Interviewer: A loop methionine, flanked by acidic residues and a proline, marks this site on a thioredoxin domain-containing protein from Vagococcus. The binder is an 82-residue minibinder.

Target: MELLNDIETVKKHIADEKLSLLYIGQENCSVCHGLKPQIKKIMSEFPDVYTMEVDAMDVPEVAGDFQVLTVPVVLLFVEGKEYLRKVRIIQTAQFKSEVEKIVTGYLSIAE

Starting binder: DALARFERRVEAAADRFAARPGAREDPDAVYRFLTGLIFLYLSSGSSEARFRVLERAARRVGLLDEFRRYYEEEIRPAAEAQ

Co-folded model of the target and the binder:
């Protein structure tokens, strides 16, 4: 996952990429520290998805721009539109299954 | 040292906000930045020391009065409605 510290760069990727994932965490968030490596490992299986992360302490604007009320948050976008939003306690097997359905569904519609 | 690290990172974020051309004059950008500062206060345990760090960050970019209004209008009424 590419670590970004600029809200405009994050928004540009969401607009420009066909498939993108945004992970929003915070340094003082223990749940975030346990979850981030698992998300990174899962997303390595989906190379078509551009992955980026931000720390809300460095980019506080994400709270307002993505209506984040707590961390961690994982967002998946398809052509700039939010298709998946997972917050706080994320069951990783379920998360992976949901990502797979969205990604494979998108790629299959290319016909 | 945890507080000092929090302060340095928040001040750097404020400096990045202010460095964007026109950001301080854009009501939507100001709103999102201030909402972000309130989020950091709530997500980090709502301590008085962290609140003062966030006030100083808002003051650093000329938004102290706006930050205090957001707190009084958004957070304090919600706490009193309990």
């Amino acid at each position: 996952m590419e670590l970004l510290n600029d809200i405009e760069t994050v928004k540009k990727h969401i607009a420009d990429e066909k498939l993108s994932l945004l992970y929003i965490g915070q340094e003082n968030c223990s749940v975030c520290h346990g979850l981030k490596p698992q998300i990174k490992k899962i997303m390595s299986e989906f190379p078509d998805v551009y992955t980026m992360e931000v720390d809300a302490m460095d980019v506080p604007e994400v709270a307002g721009d993505f209506q984040v009320l707590t961390v961690p948050v994982v967002l998946l976008f398809v052509e700039g539109k939010e298709y998946l939003r997972k917050v706080r306690i994320i069951q990783t097997a379920q998360f992976k299954s949901e990502v797979e359905k969205i990604v494979t569904g998108y790629l299959s519609i290319a016909e | 040292d945890a507080l000092a690290r929090f302060e340095r990172r928040v001040e750097a974020a404020a400096d990045r906000f202010a460095a964007r051309p026109g950001a301080r004059e854009d009501p939507d950008a100001v709103y999102r930045f201030l909402t972000g500062l309130i989020f950091l206060y709530l997500s980090s345990g709502s301590s008085e020391a962290r609140f003062r760090v966030l006030e100083r960050a808002a003051r650093r970019v000329g938004l102290l009065d706006e930050f205090r209004r957001y707190y009084e209008e958004e957070i304090r009424p919600a706490a009193e409605a309990q």

What kind of evidence do we have?

Designer: All structures and binding effects are computed, and none of these binders has been made or assayed. Each variant is compared with the reference, the best design so far.

Interviewer: The binder's loop residue R20 forms a salt bridge with target E61. Is R20A stronger, weaker or unchanged?

Designer: Weaker, by prediction. No reliable binding position emerges, plausibly because alanine cannot pair with that acid.

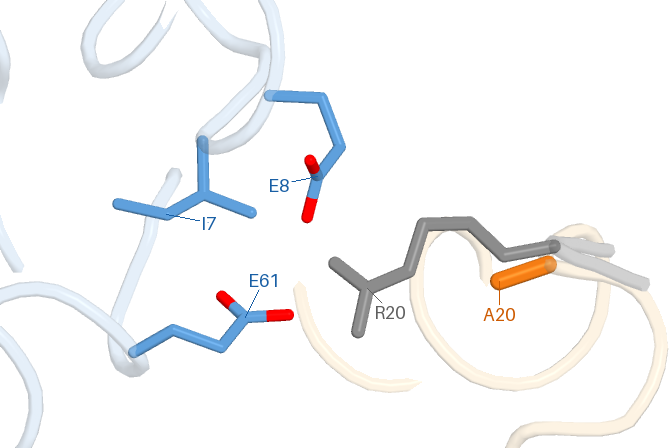
R20A overlaid on the reference pose, with the old side chain gray, the new one orange, and target I7, E8 and E61 blue. Throughout, dashed lines are the polar contacts of just the one model drawn; the text goes by what most predictions agree on, which may be fewer bonds.

Interviewer: R50, in the binder's third helix, grazes target N28. Does R50H improve affinity?

Designer: Yes, predicted affinity improves greatly, and this becomes the reference. H50 makes no stable target contact, while binder S44 gains a hydrogen bond to target N28 and binder R9 stops packing against target E27. The benefit may be indirect.

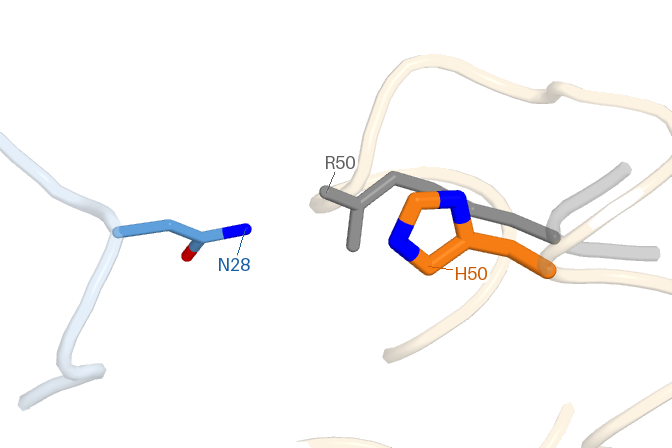
R50H beside target N28.

Interviewer: A13, in the binder's first helix, rests against target D58 and P60. After A13G, does binding go down?

Designer: Yes, predicted binding falls sharply, with no dependable pose. Glycine removes the contacting methyl group and may also loosen the helix.

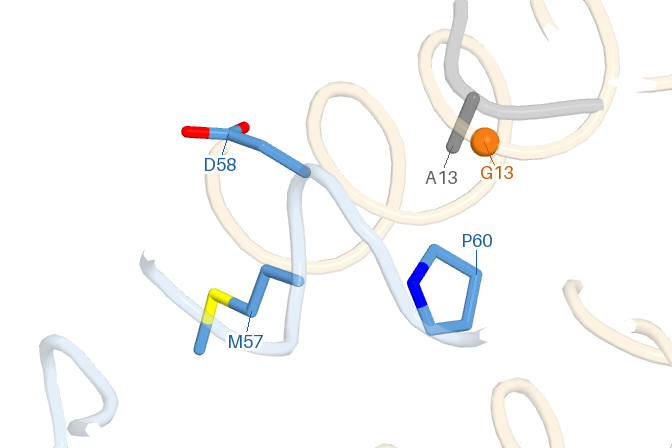
A13G overlaid on the reference pose, with target M57, D58 and P60.

Interviewer: On the same helix, R9 bridges to target E27, D55 and D58 and lies against the methionine, M57. Does R9Q weaken the interaction?

Designer: Yes, the modelled interaction weakens greatly, and the binder's placement becomes uncertain. Glutamine can hydrogen-bond, but this acidic cluster probably needs a positive partner.

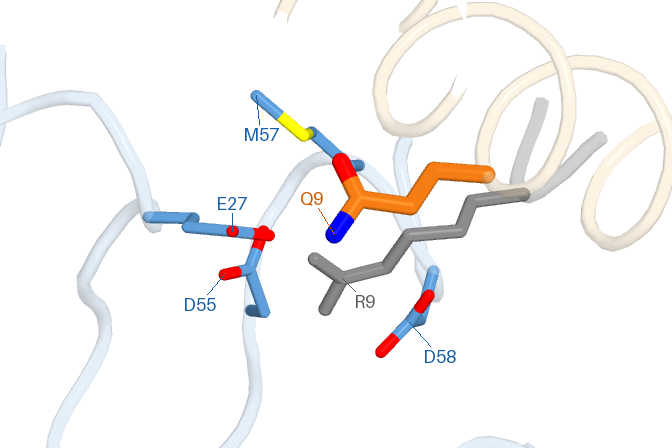
R9Q overlaid on the reference pose, with target E27, D55, M57 and D58.

Interviewer: Binder A13 touches target D58 and P60, while I38, in the binder's second helix, has no lasting contact. Does A13L+I38R reduce affinity?

Designer: No, it raises predicted affinity, and both mutations join the reference. In a shifted pose, L13 covers target P60 and E61, and R38 brushes target L69. Binder R16 gains a salt bridge to E61, and binder Y31 and F39 gain packing on target G64 and M57, respectively. Meanwhile binder F6 leaves M57, and R9 loses its bridge to target D55. Leucine may fill the space better, but neither mutation is isolated.

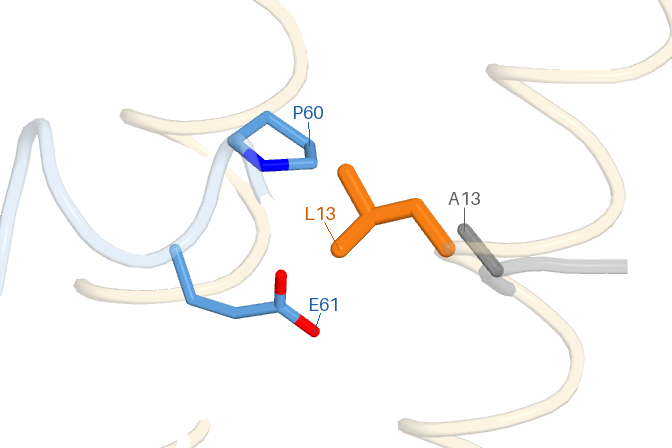
A13L with target P60 and E61, the old binder overlaid on the new pose.

Interviewer: Binder R16 now bridges to target E61 and hydrogen-bonds to the D58 backbone, while binder R38 skims target L69. Does R16K+R38E improve complementarity?

Designer: No, predicted binding is much worse, without a trustworthy pose. Lysine keeps the charge but may not serve both partners as arginine's broad tip does, and glutamate adds negative charge near an acidic site. Either could be responsible.

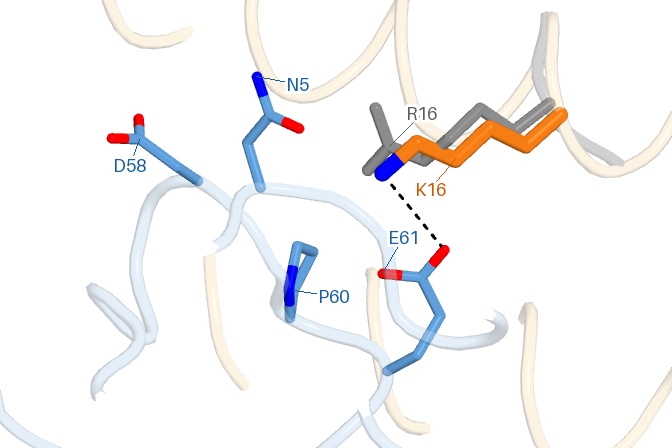
R16K with target N5, D58, P60 and E61.

Interviewer: R5, in the binder's first helix, pairs with target E27, and S43, in its second, leans on target M57. Where does R5K+S43E belong: stronger, weaker or unchanged?

Designer: Stronger in the prediction, making it the reference. K5 only grazes E27, while E43 keeps the M57 contact and hydrogen-bonds to target Q26. Glutamate's longer reach may help, though the mutations can't be credited separately.

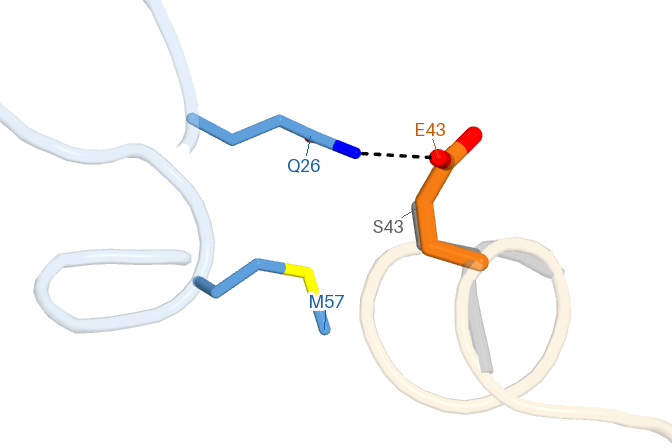
S43E with target Q26 and M57.

Interviewer: In the binder's second helix, R38 brushes target L69, and L40 sits on target M57 and P60. Does R38Y+L40S improve affinity?

Designer: No, predicted affinity drops steeply. The binder docks differently, with Y38 against target K101 and S40 just reaching target I109. Losing leucine's nonpolar bulk is a likely cause, although tyrosine may contribute.

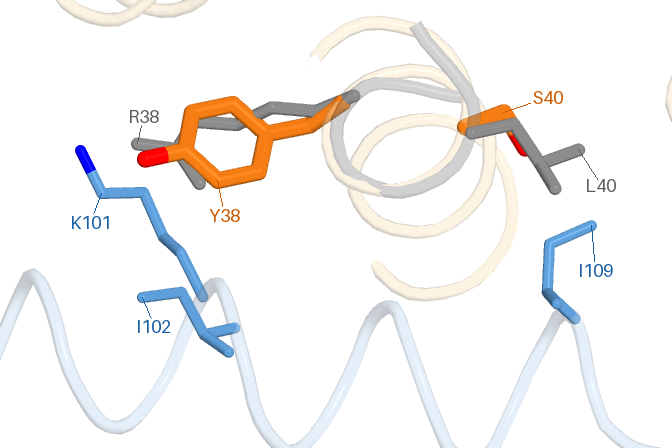
R38Y+L40S with target K101, I102 and I109, the old binder overlaid on the new pose.

Interviewer: Binder K5 hardly reaches target E27, and binder E43 contacts target Q26 and M57. Does binding fall with K5S+E43R?

Designer: No, predicted binding stays about level, and the reference is kept. S5 has no persistent contact, while R43 retains the Q26 hydrogen bond and M57 packing. Length and hydrogen bonding may matter more than charge here.

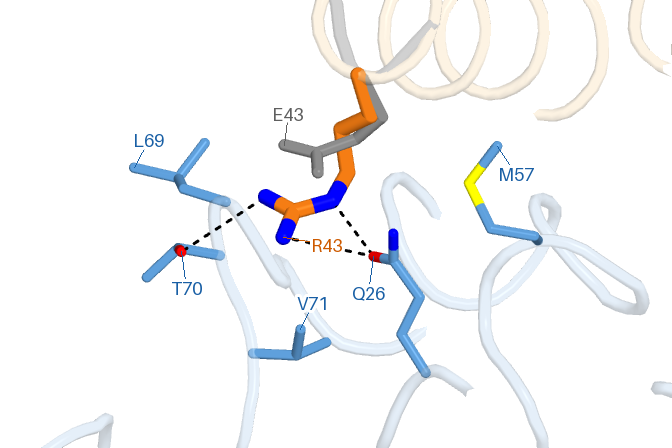
E43R with target Q26, M57, L69, T70 and V71.

Interviewer: Binder L13 covers target P60 and E61, and Y31, in the binder's second helix, lies on target G64. Does L13A+Y31R weaken the interaction?

Designer: Yes, the computed interaction is far weaker. The pose shifts, A13 scarcely meets P60, and R31 finds no steady partner. Binder R32 also loses its contacts with target I7, E8 and E61, so the replaced side chains may help hold it in place.

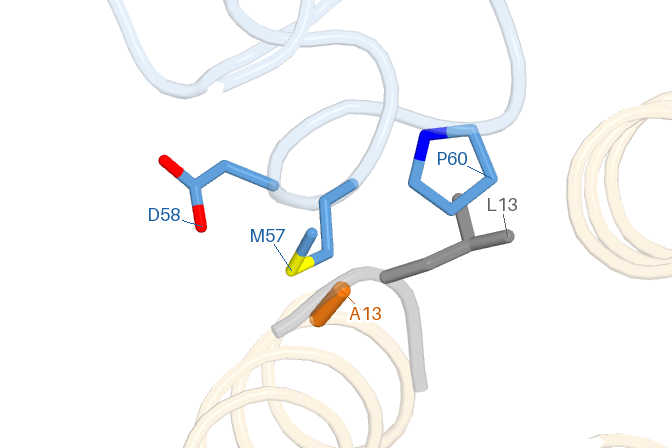
L13A with target M57, D58 and P60, the old binder overlaid on the new pose.

Interviewer: G36, in the binder's second helix, lightly touches target P60, which binder L13 also contacts. Does L13T+G36Y reduce affinity?

Designer: Yes, it greatly reduces predicted affinity, leaving no convincing pose. Tyrosine may crowd the proline, while threonine offers less nonpolar surface than leucine and suits helices less well.

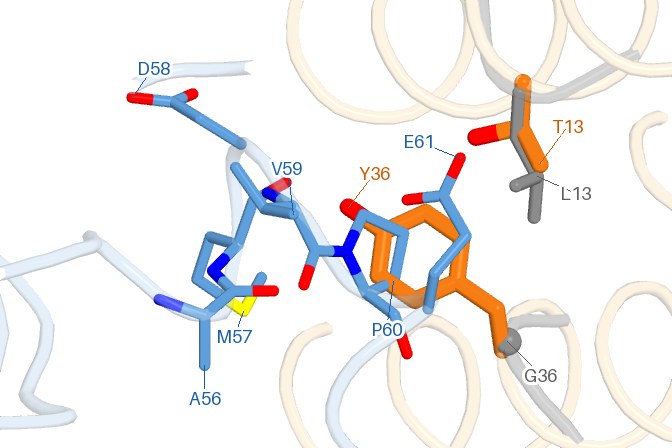
L13T+G36Y overlaid on the reference pose, with target A56, M57, D58, V59, P60 and E61.

Interviewer: F39, also in the binder's second helix, nestles against target A56, M57 and A63. Does F39H improve the fit?

Designer: No, modelled binding worsens greatly. The binder takes a different pose, with H39 against target G105, Y106 and I109. The smaller, more polar ring probably suits the original hydrophobic patch poorly.

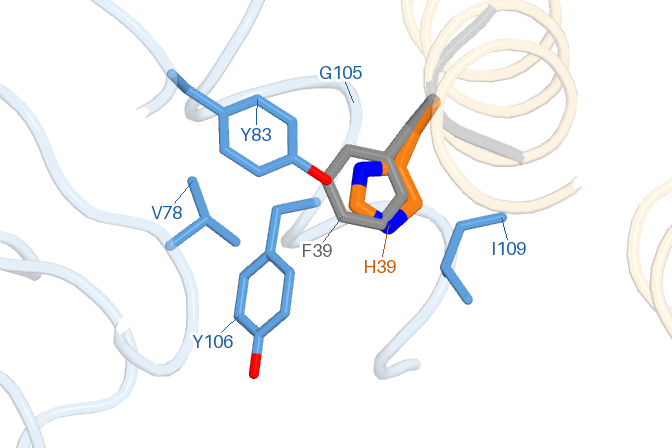
F39H with target V78, Y83, G105, Y106 and I109, the old binder overlaid on the new pose.

Interviewer: Binder L13 rests on target P60 and E61, and T35, in the binder's second helix, skims target A63 and G64. Is L13A+T35N stronger, weaker or unchanged?

Designer: Far weaker, by prediction. In a different pose, A13 has no stable contact, and N35 touches target K101 and hydrogen-bonds to target T104. Both variants containing L13A fare badly, which suggests that leucine matters, but each carries another mutation.

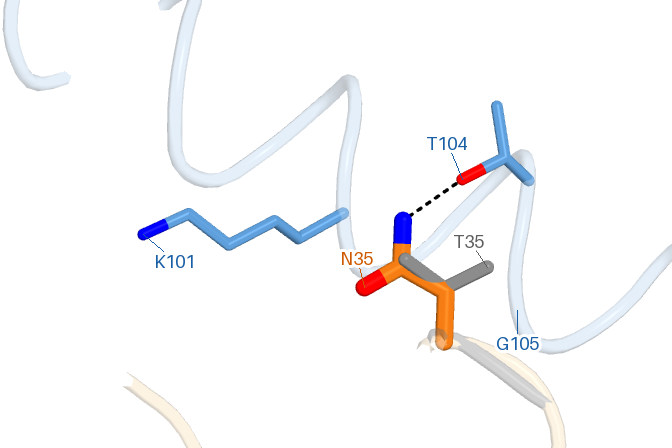
T35N with target K101, T104 and G105, the old binder overlaid on the new pose.

Interviewer: Binder G36 just reaches target P60. Does G36M alone improve affinity?

Designer: No, expected affinity drops sharply, and no clear pose emerges. As with tyrosine, the likely problem is space: the helix seems to pass too close to the target for a large side chain.

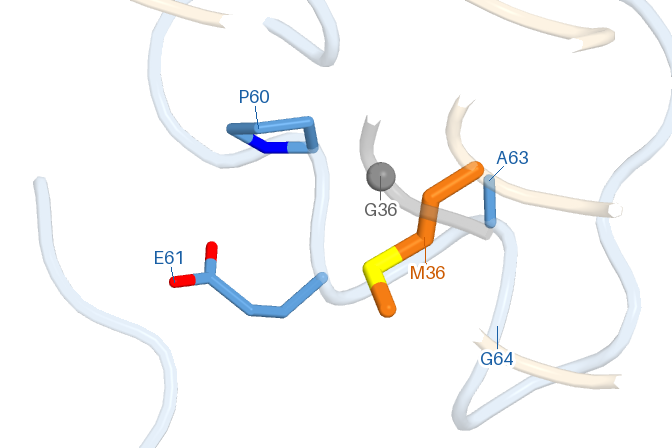
G36M with target P60, E61, A63 and G64.

Interviewer: Binder T35 grazes target A63 and G64, while L54, in the binder's third helix, has no regular target contact. Does binding go down with T35G+L54I?

Designer: Yes, predicted binding falls a long way, with no reliable placement. Such light contacts don't explain it. Glycine might destabilize the helix, or isoleucine might disturb the binder's own packing.

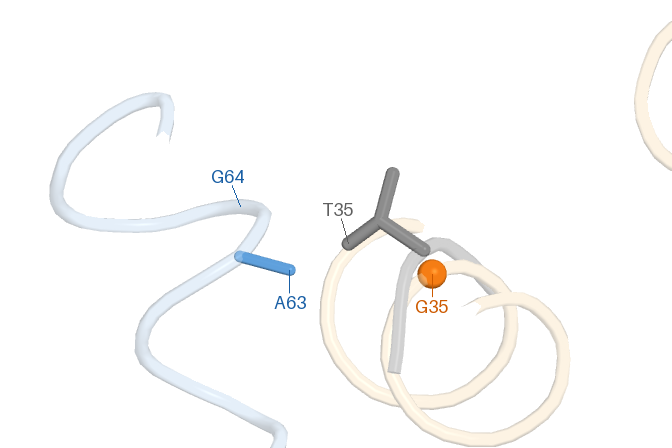
T35G with target A63 and G64.

Interviewer: In the binder's second helix, R32 bridges to target E8 and D65 and lies against I7 and E61, near the target's positive K11. Binder F39 covers target A56, M57 and A63. Does R32D+F39D weaken the interaction?

Designer: Yes, the predicted interaction weakens severely, and the pose is unresolved. One aspartate would face acids and the other a nonpolar patch, so both plausibly hurt.

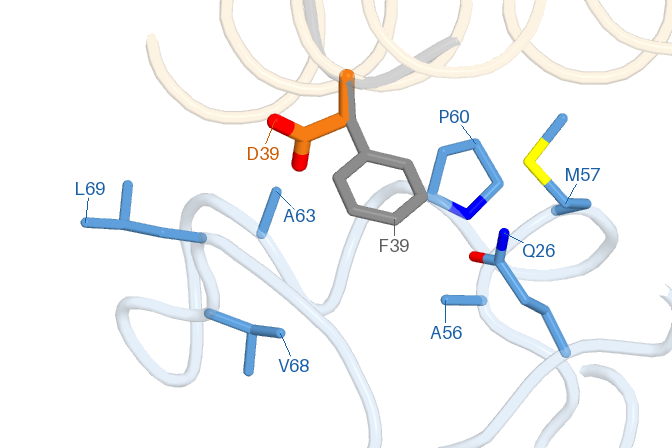
F39D overlaid on the reference pose, with target Q26, A56, M57, P60, A63, V68 and L69.

Interviewer: Which design comes out best overall?

Designer: The one carrying R5K+A13L+I38R+S43E+R50H. It is predicted to bind far better than the start, with a confidently modelled interface.

Final binder: DALAKFERRVEALADRFAARPGAREDPDAVYRFLTGLRFLYLESGSSEAHFRVLERAARRVGLLDEFRRYYEEEIRPAAEAQ

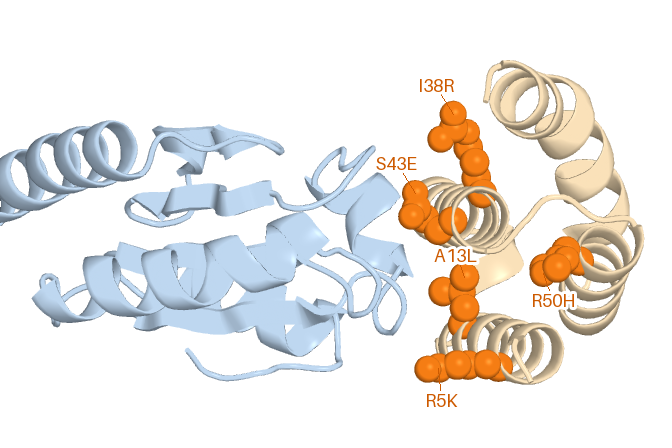
The final complex, with the target pale blue, the binder pale orange, and side chains that differ from the start as orange spheres.

Interviewer: What does this target want from a binder?

Designer: The predictions favor a nonpolar center bordered by arginines. Binder L13, F39 and L40 cover the target's A56, M57, P60 and A63, with binder Y31 on target G64. Around them, binder R9 pairs with target D58, R16 with target E61, and R32 with target E8 and D65.

They also favor arginine over alanine at binder position 20 and histidine over arginine at 50, although neither is a main contact in the final interface. Position 43 accepts a long, hydrogen-bonding side chain of either charge.

Single mutations argue against removing the charge at 9, placing glycine at 13, adding bulk at 36, or making 39 more polar. Paired mutations suggest, less firmly, avoiding acids at 32 and 38 and small replacements for the leucines at 13 and 40.